User: A tryptophan sits in this arginine-rich site on a SprT-like domain-containing protein from a marine sediment metagenome. How does the starting minibinder meet it?

Target: MKLTKEQKWLRTIRWLRRNFPSNLPTRIRSERMKDCGDTTYFEKMENFRICIRKSQSLDSKLDTLLHEYAHYLTWFGAESEIKDHGSEWGITYAKIYRTFLEWDFGRSK

Starting binder: MSEKQLKDIEIYLKVVLEVLIEIIESLITKSSSGKDKKTEEHILEDIVFVVDQLESILSILKQ

Co-folded model of the target and the binder:
């Protein structure tokens, strides 16, 4: 079965939240924007927003989403317990990316 | 530590309510926004957010 680009985008978002949950919620939107993606924390509402530039290929949007999701997951990491701020992001991104490839490959079989 | 769990649920519910309000406003004003596909994409992304947060709340309550 062949998924549309929108279906794959939305299903990846659901997969991310189910497999890599966080204590604080994040919205995820495709937007018209200059950068490929960004992650913002809103202190007043205690939630995040991940925006991914709409004008990218699906593969680029998905790669950027995984990148920004790792920032979301590690946003407070260094301030809570971890001394190595950059390493935490890198380890998290690698874990997300590897797991995503396994999930995506399994579906196409 | 059930106090922390209740606080987490409150935060999730507050954001879910705000997003549901945005979905309703988008549906009311979609013809004025001028683009059906872009509005539909944002509505779907918001609905997915709502469903995912409700699932997270249920997971917390399962503990």
């Amino acid at each position: 079965m062949k998924l549309t680009k929108e279906q794959k985008w939305l299903r990846t978002i659901r997969w991310l939240r189910r497999n890599f949950p966080s204590n604080l919620p994040t919205r995820i939107r495709s937007e018209r924007m200059k950068d490929c993606g960004d992650t913002t924390y809103f202190e007043k509402m205690e939630n995040f927003r991940i925006c991914i530039r709409k004008s990218q290929s699906l593969d680029s949007k998905l790669d950027t989403l995984l990148h920004e999701y790792a920032h979301y997951l590690t946003w407070f990491g260094a301030e809570s317990e971890i001394k190595d701020h950059g390493s935490e992001w890198g380890i998290t991104y690698a874990k997300i990316y590897r797991t995503f490839l396994e999930w995506d490959f399994g579906r196409s079989k | 530590m059930s106090e922390k769990q209740l606080k987490d649920i409150e935060i999730y519910l507050k954001v879910v309510l705000e997003v549901l309000i945005e979905i309703i406003e988008s549906l009311i004003t979609k013809s004025s926004s001028g683009k059906d596909k872009k509005t539909e994409e944002h509505i779907l992304e918001d609905i997915v957010f709502v469903v995912d947060q409700l699932e997270s709340i249920l997971s917390i309550l399962k503990q």

Expert: That is the target's Trp9, which hydrogen-bonds to Glu45 on the binder's second helix. The same helix faces the target's Arg14, Arg17 and Arg29, while the first runs past its Pro25 and Met45. All structures and binding outcomes here are computational estimates, and none has been measured.

User: The starting design is the current lead. What does the swap I11H do?

Expert: The binder's Ile11, on the first helix, rests against the target's Leu24 and Pro25. With histidine, the design scores about the same, so the current lead stays. His11 instead lies against the target's Glu46 and hydrogen-bonds to its backbone, perhaps trading nonpolar contact for a polar one of similar worth.

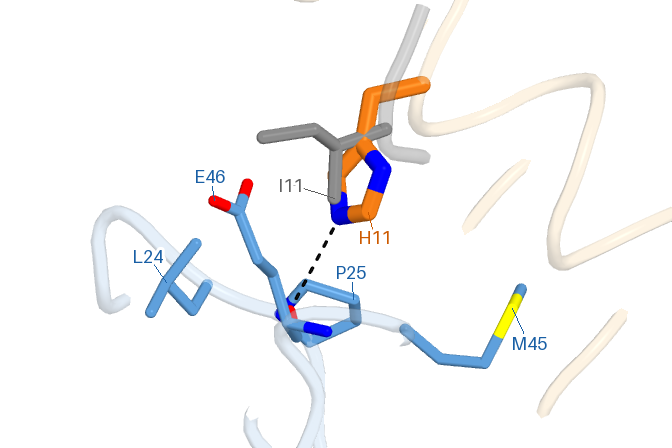
Close-up of I11H near the target's Leu24, Pro25 and Glu46, with the old side chain gray, the new one orange and target residues blue. These views use one predicted model apiece and draw its polar contacts as dashes; only those that persist from model to model count as bonds in the text.

User: What about H42W, on the second helix?

Expert: The binder's His42 lies against the target's Arg29 and hydrogen-bonds to it and to the backbone of Ser30. Predicted binding hardly changes, and the swap is dropped. Tryptophan loses the hydrogen bond to Arg29 but keeps the other contacts, so one ring seems to stand in for the other.

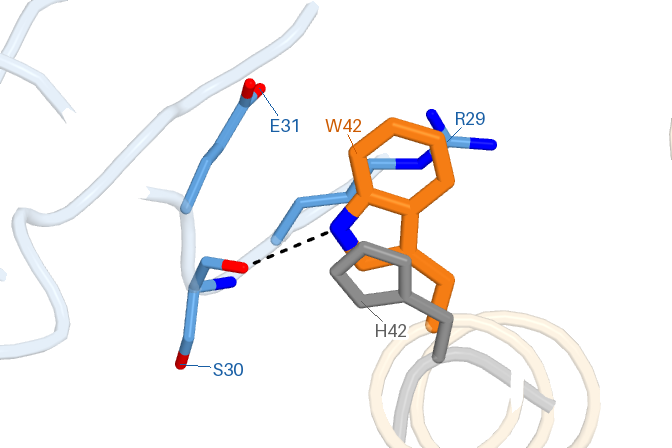
Close-up of H42W beside the target's Arg29, Ser30 and Glu31.

User: And H42Q at the same position?

Expert: Starting again from histidine against the target's Arg29 and Ser30, this design is predicted to bind far more tightly and becomes the current lead. Gln42 keeps only the Ser30 backbone bond. Elsewhere, the binder's Glu41 switches its salt bridge from the target's Lys54 to Lys61, and the binder's Asp46 loses its bridge to Arg29. A flexible amide may suit this strand better than a ring, though the contacts don't explain so large a gain.

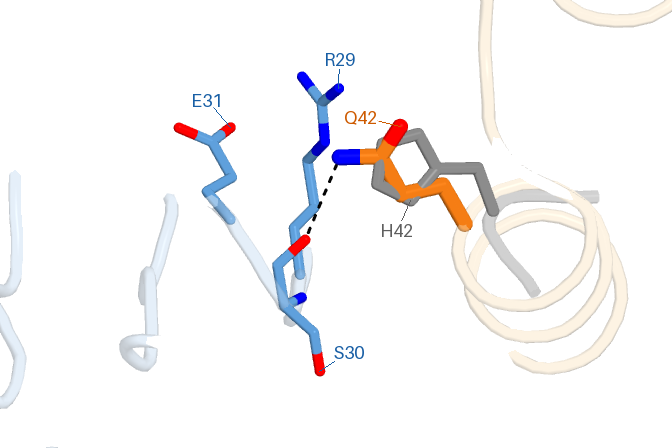
Close-up of H42Q beside the target's Arg29, Ser30 and Glu31.

User: With Gln42 in place, how does D8E fare?

Expert: The binder's Asp8, on the first helix, only grazes the target's Asn23. The variant scores level with the current lead and is set aside. Glu8 also just brushes Asn23, and although the binder's Tyr12 regains a hydrogen bond to the target's Ser22 backbone, the longer acid seems to add little.

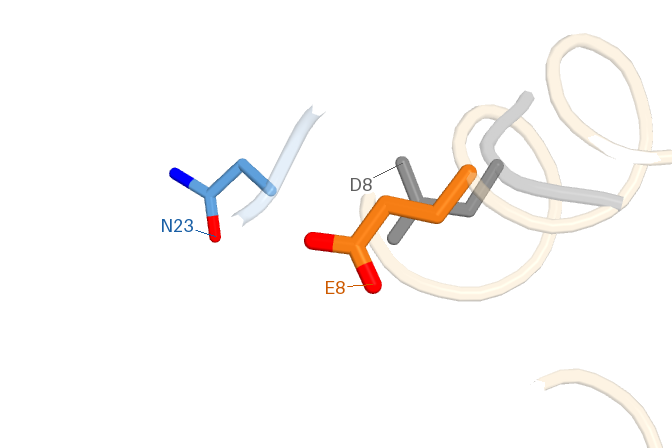
Close-up of D8E near the target's Asn23.

User: What happens with K38Q?

Expert: Lys38, in the binder's loop, sits near the target's Arg27 and Arg29, positive beside positive. Replacing it is predicted to impair binding, so lysine stays. Gln38 scarcely reaches Arg29, while the binder's Gln42 gains a hydrogen bond to that arginine. Removing like charges would normally help, and these contacts leave the loss unexplained.

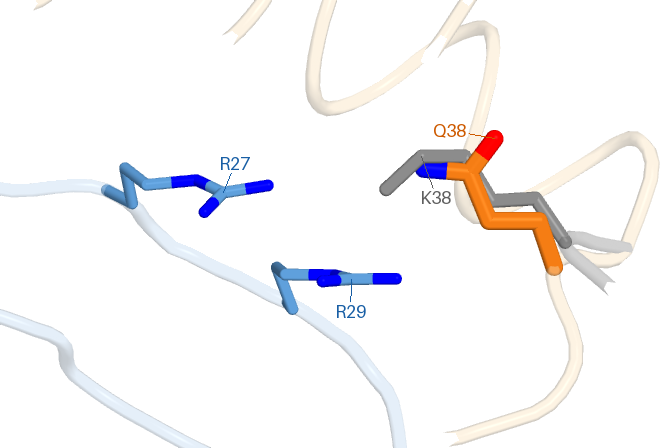
Close-up of K38Q near the target's Arg27 and Arg29.

User: How about Y12R, on the first helix?

Expert: In the current lead, the binder's Tyr12 leans on the target's Pro25. The arginine variant scores above it and takes over, carrying H42Q/Y12R. Arg12 gives up the proline contact and hydrogen-bonds to the backbone of the target's Ser22. A long, flexible donor may suit that loop, but tyrosine makes this bond in some models too, so the bond alone is an incomplete explanation.

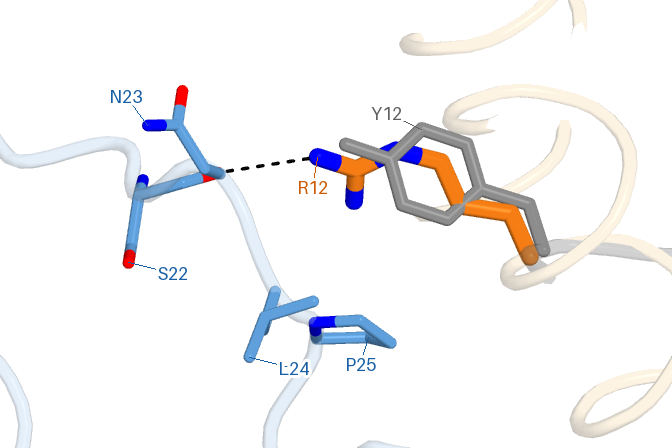
Close-up of Y12R along the target's loop from Ser22 to Pro25.

User: What does Q42W do in this background?

Expert: The binder's Gln42 hydrogen-bonds to the target's Ser30 backbone. With tryptophan, the design is predicted to bind more weakly, so glutamine remains. Trp42 lies against the target's Arg29 and lacks the Ser30 bond. Yet histidine and the earlier tryptophan both had that bond and still trailed glutamine, which suggests that ring bulk or rigidity matters too.

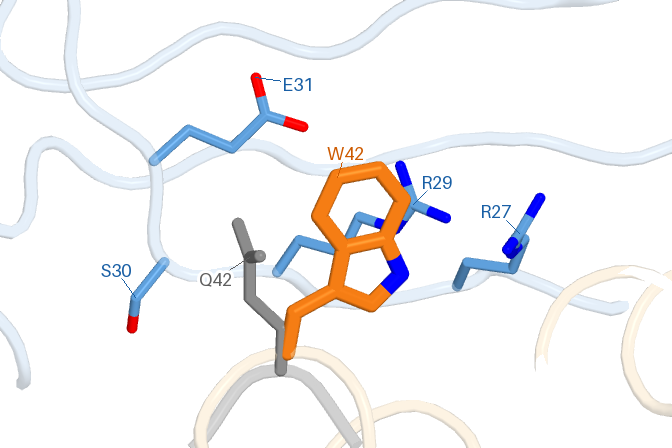
Close-up of Q42W near the target's Arg27, Arg29 and Ser30.

User: And D8E again, now alongside Arg12?

Expert: The binder's Asp8 still only skims the target's Asn23. Once more, predicted binding is essentially unchanged, and aspartate stays. This time Glu8 does settle against Asn23, but a contact at the rim of the site apparently counts for little.

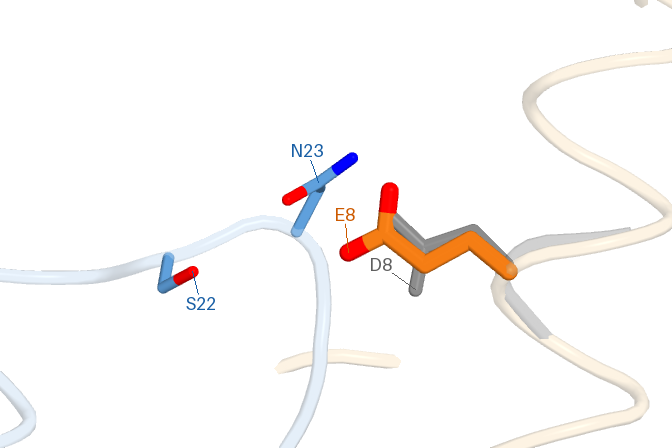
Close-up of D8E near the target's Ser22 and Asn23.

User: What comes of I28L?

Expert: Ile28, on the binder's first helix, has no lasting contact with the target. Leucine scores about even and is not kept. It makes no steady contact either, and the two similarly sized nonpolar side chains probably serve the helix equally well.

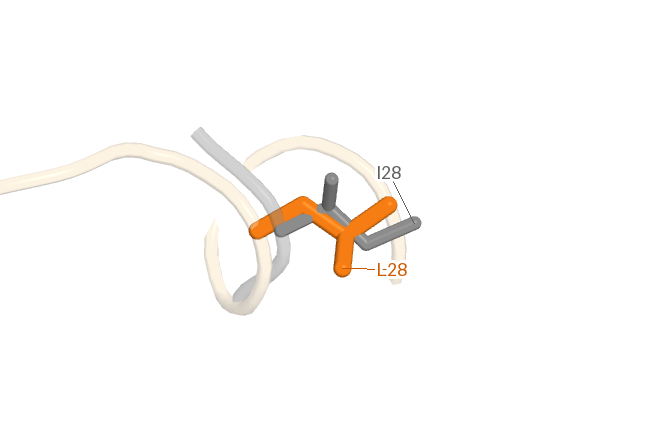
Close-up of I28L, with no target residue near enough to be drawn.

User: How does K14R compare?

Expert: The binder's Lys14, on the first helix, just brushes the target's Met45. The swap is predicted to leave binding much as it is, so the current lead holds. Arg14 on the binder rests on Met45, hydrogen-bonds to its backbone and forms a salt bridge with the target's Glu46. Exposure to water, or the cost of fixing a flexible side chain, may offset these additions.

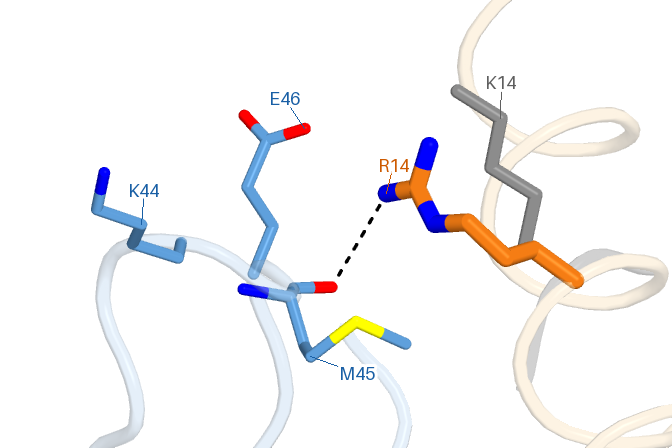
Close-up of K14R beside the target's Lys44, Met45 and Glu46.

User: What about V51I?

Expert: Val51, on the binder's second helix, makes only glancing contact with the target's Arg14. The two designs score alike, and valine stays. Ile51 gets no firmer hold on that arginine, so the extra carbon probably fills nothing useful.

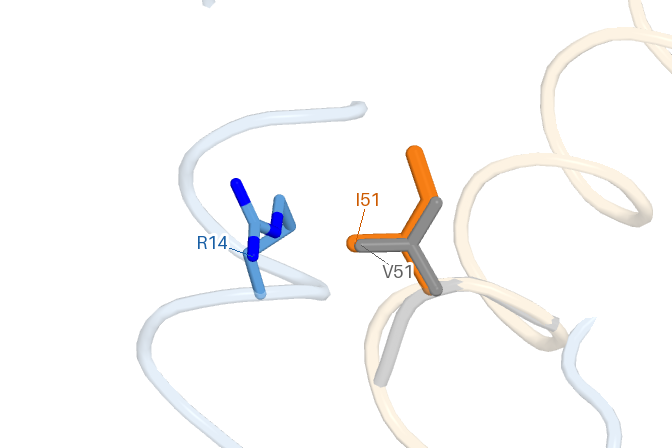
Close-up of V51I near the target's Arg14.

User: And F49V, on the same helix?

Expert: The binder's Phe49 nestles among the target's Arg17, Pro25, Thr26 and Arg27. The valine design scores far below the current lead and is discarded. Val49 reaches only Arg27, and the binder's Glu41 ends up against the target's like-charged Glu6. The broad ring probably fills a hollow between the target's helix and strand, lined by proline and arginine, that valine is too short to span.

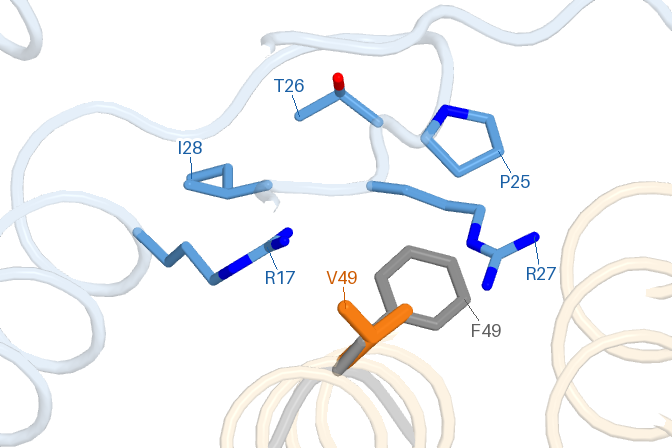
Close-up of F49V among the target's Arg17, Pro25, Thr26 and Arg27.

User: What is the effect of S32E?

Expert: Ser32 lies in the binder's loop, without a steady partner on the target. No real change in binding is predicted, and serine is retained. Glu32 finds no partner either, so its negative charge is presumably too far from the target's arginines to matter.

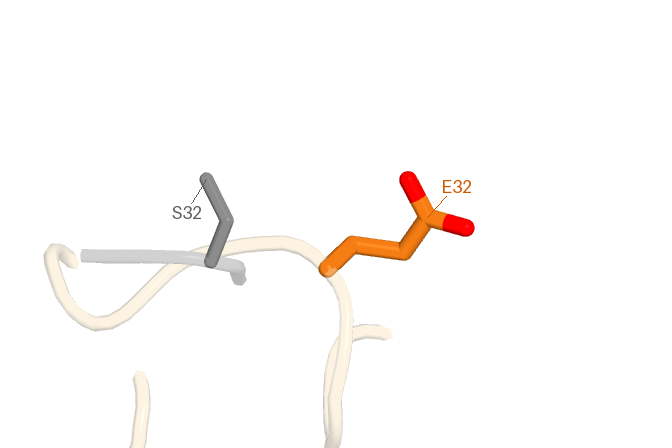
Close-up of S32E, with no target residue close enough to show.

User: How does L6I do?

Expert: Leu6, early in the binder's first helix, makes no consistent contact with the target. Isoleucine scores on a par with it and is not carried forward. Ile6 also stays off the interface, which likely explains the tie, although the binder's Asp52 now also rests against the target's Arg14.

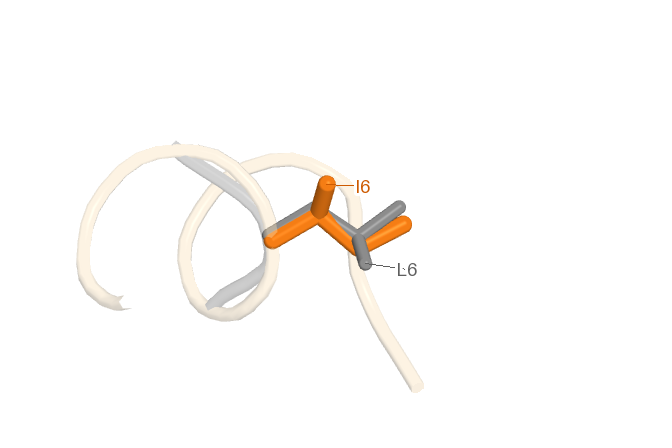
Close-up of L6I, with no target residue within drawing range.

User: What does V50I change?

Expert: The binder's Val50, on the second helix, has no regular contact with the target. Predicted binding holds steady, leaving the current lead in place. Ile50 gains no contact of its own. The binder's Glu41 picks up a hydrogen bond to the target's Ser30, while the binder's Glu55 loses its salt bridge to the target's Arg18, shifts that may cancel out.

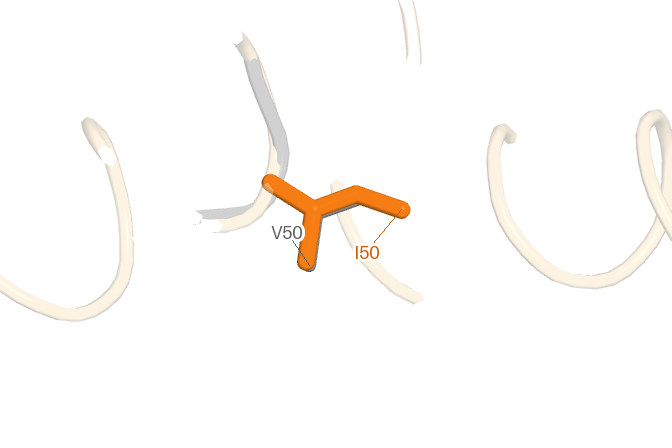
Close-up of V50I, with no target residue near enough to appear.

User: And S56A?

Expert: Ser56, farther along the binder's second helix, holds no stable contact with the target. The variant scores much the same and is left behind. Alanine generally favors helices, but Ala56 has no partner on the target either, and any benefit to the fold does not show here.

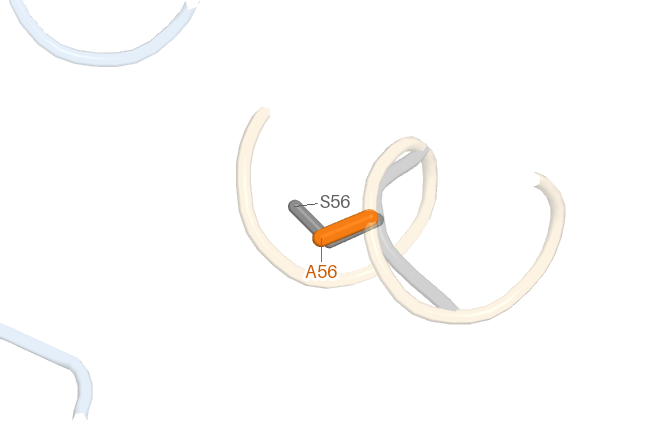
Close-up of S56A, with no target residue close enough to be drawn.

User: What happens with E41L?

Expert: Glu41, near the start of the binder's second helix, forms a salt bridge with the target's Lys61. With leucine, the design is predicted to bind about as tightly, so glutamate stays. Leu41 settles against the target's Glu6, Trp9 and Leu10, and that largely nonpolar contact plausibly makes up for the lost charge pair.

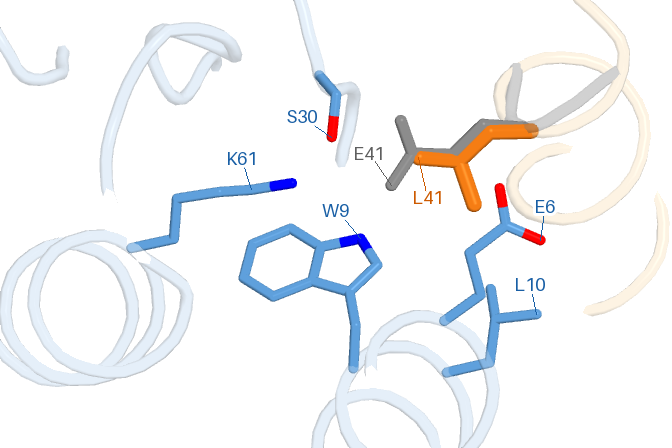
Close-up of E41L near the target's Glu6, Trp9, Leu10 and Lys61.

User: Which design comes out best overall?

Expert: The one carrying H42Q/Y12R. It scores far above the starting design, and its interface is predicted with confidence.

Final binder: MSEKQLKDIEIRLKVVLEVLIEIIESLITKSSSGKDKKTEEQILEDIVFVVDQLESILSILKQ

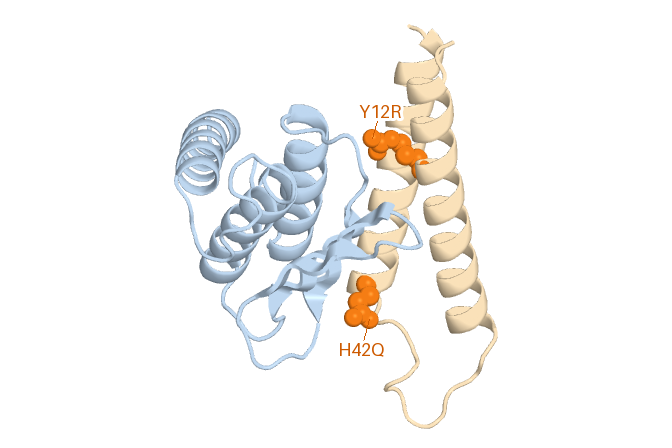
The final complex, with the target pale blue, the binder pale orange and the side chains that differ from the start as orange spheres.

User: So what does this target want from a binder?

Expert: The predictions favor a large aromatic side chain at binder position 49, set among the target's Arg17, Pro25, Thr26 and Arg27. At binder position 42 they favor glutamine, reaching the target's Ser30 backbone, and at 12 arginine, reaching its Ser22 backbone.

Around these, the modelled interface relies on acids. The binder's Glu22 and Asp46 pair with the target's Arg27, its Asp52 and Glu55 engage the target's Arg14, Arg17 and Arg18, and its Glu45 hydrogen-bonds to the target's Trp9 and Ser30. The binder's Leu44 and Val48 add nonpolar contact with the target's helix. No trial swaps these residues, so their individual worth is unknown.

Binder position 41 accepts either a salt bridge or nonpolar packing, while extra contacts at 8 and 14 and swaps away from the interface bring no predicted gain. The predictions argue against shrinking the binder's Phe49 to valine, putting histidine or tryptophan at 42, or trading its Lys38 for glutamine just because it sits near positive charges.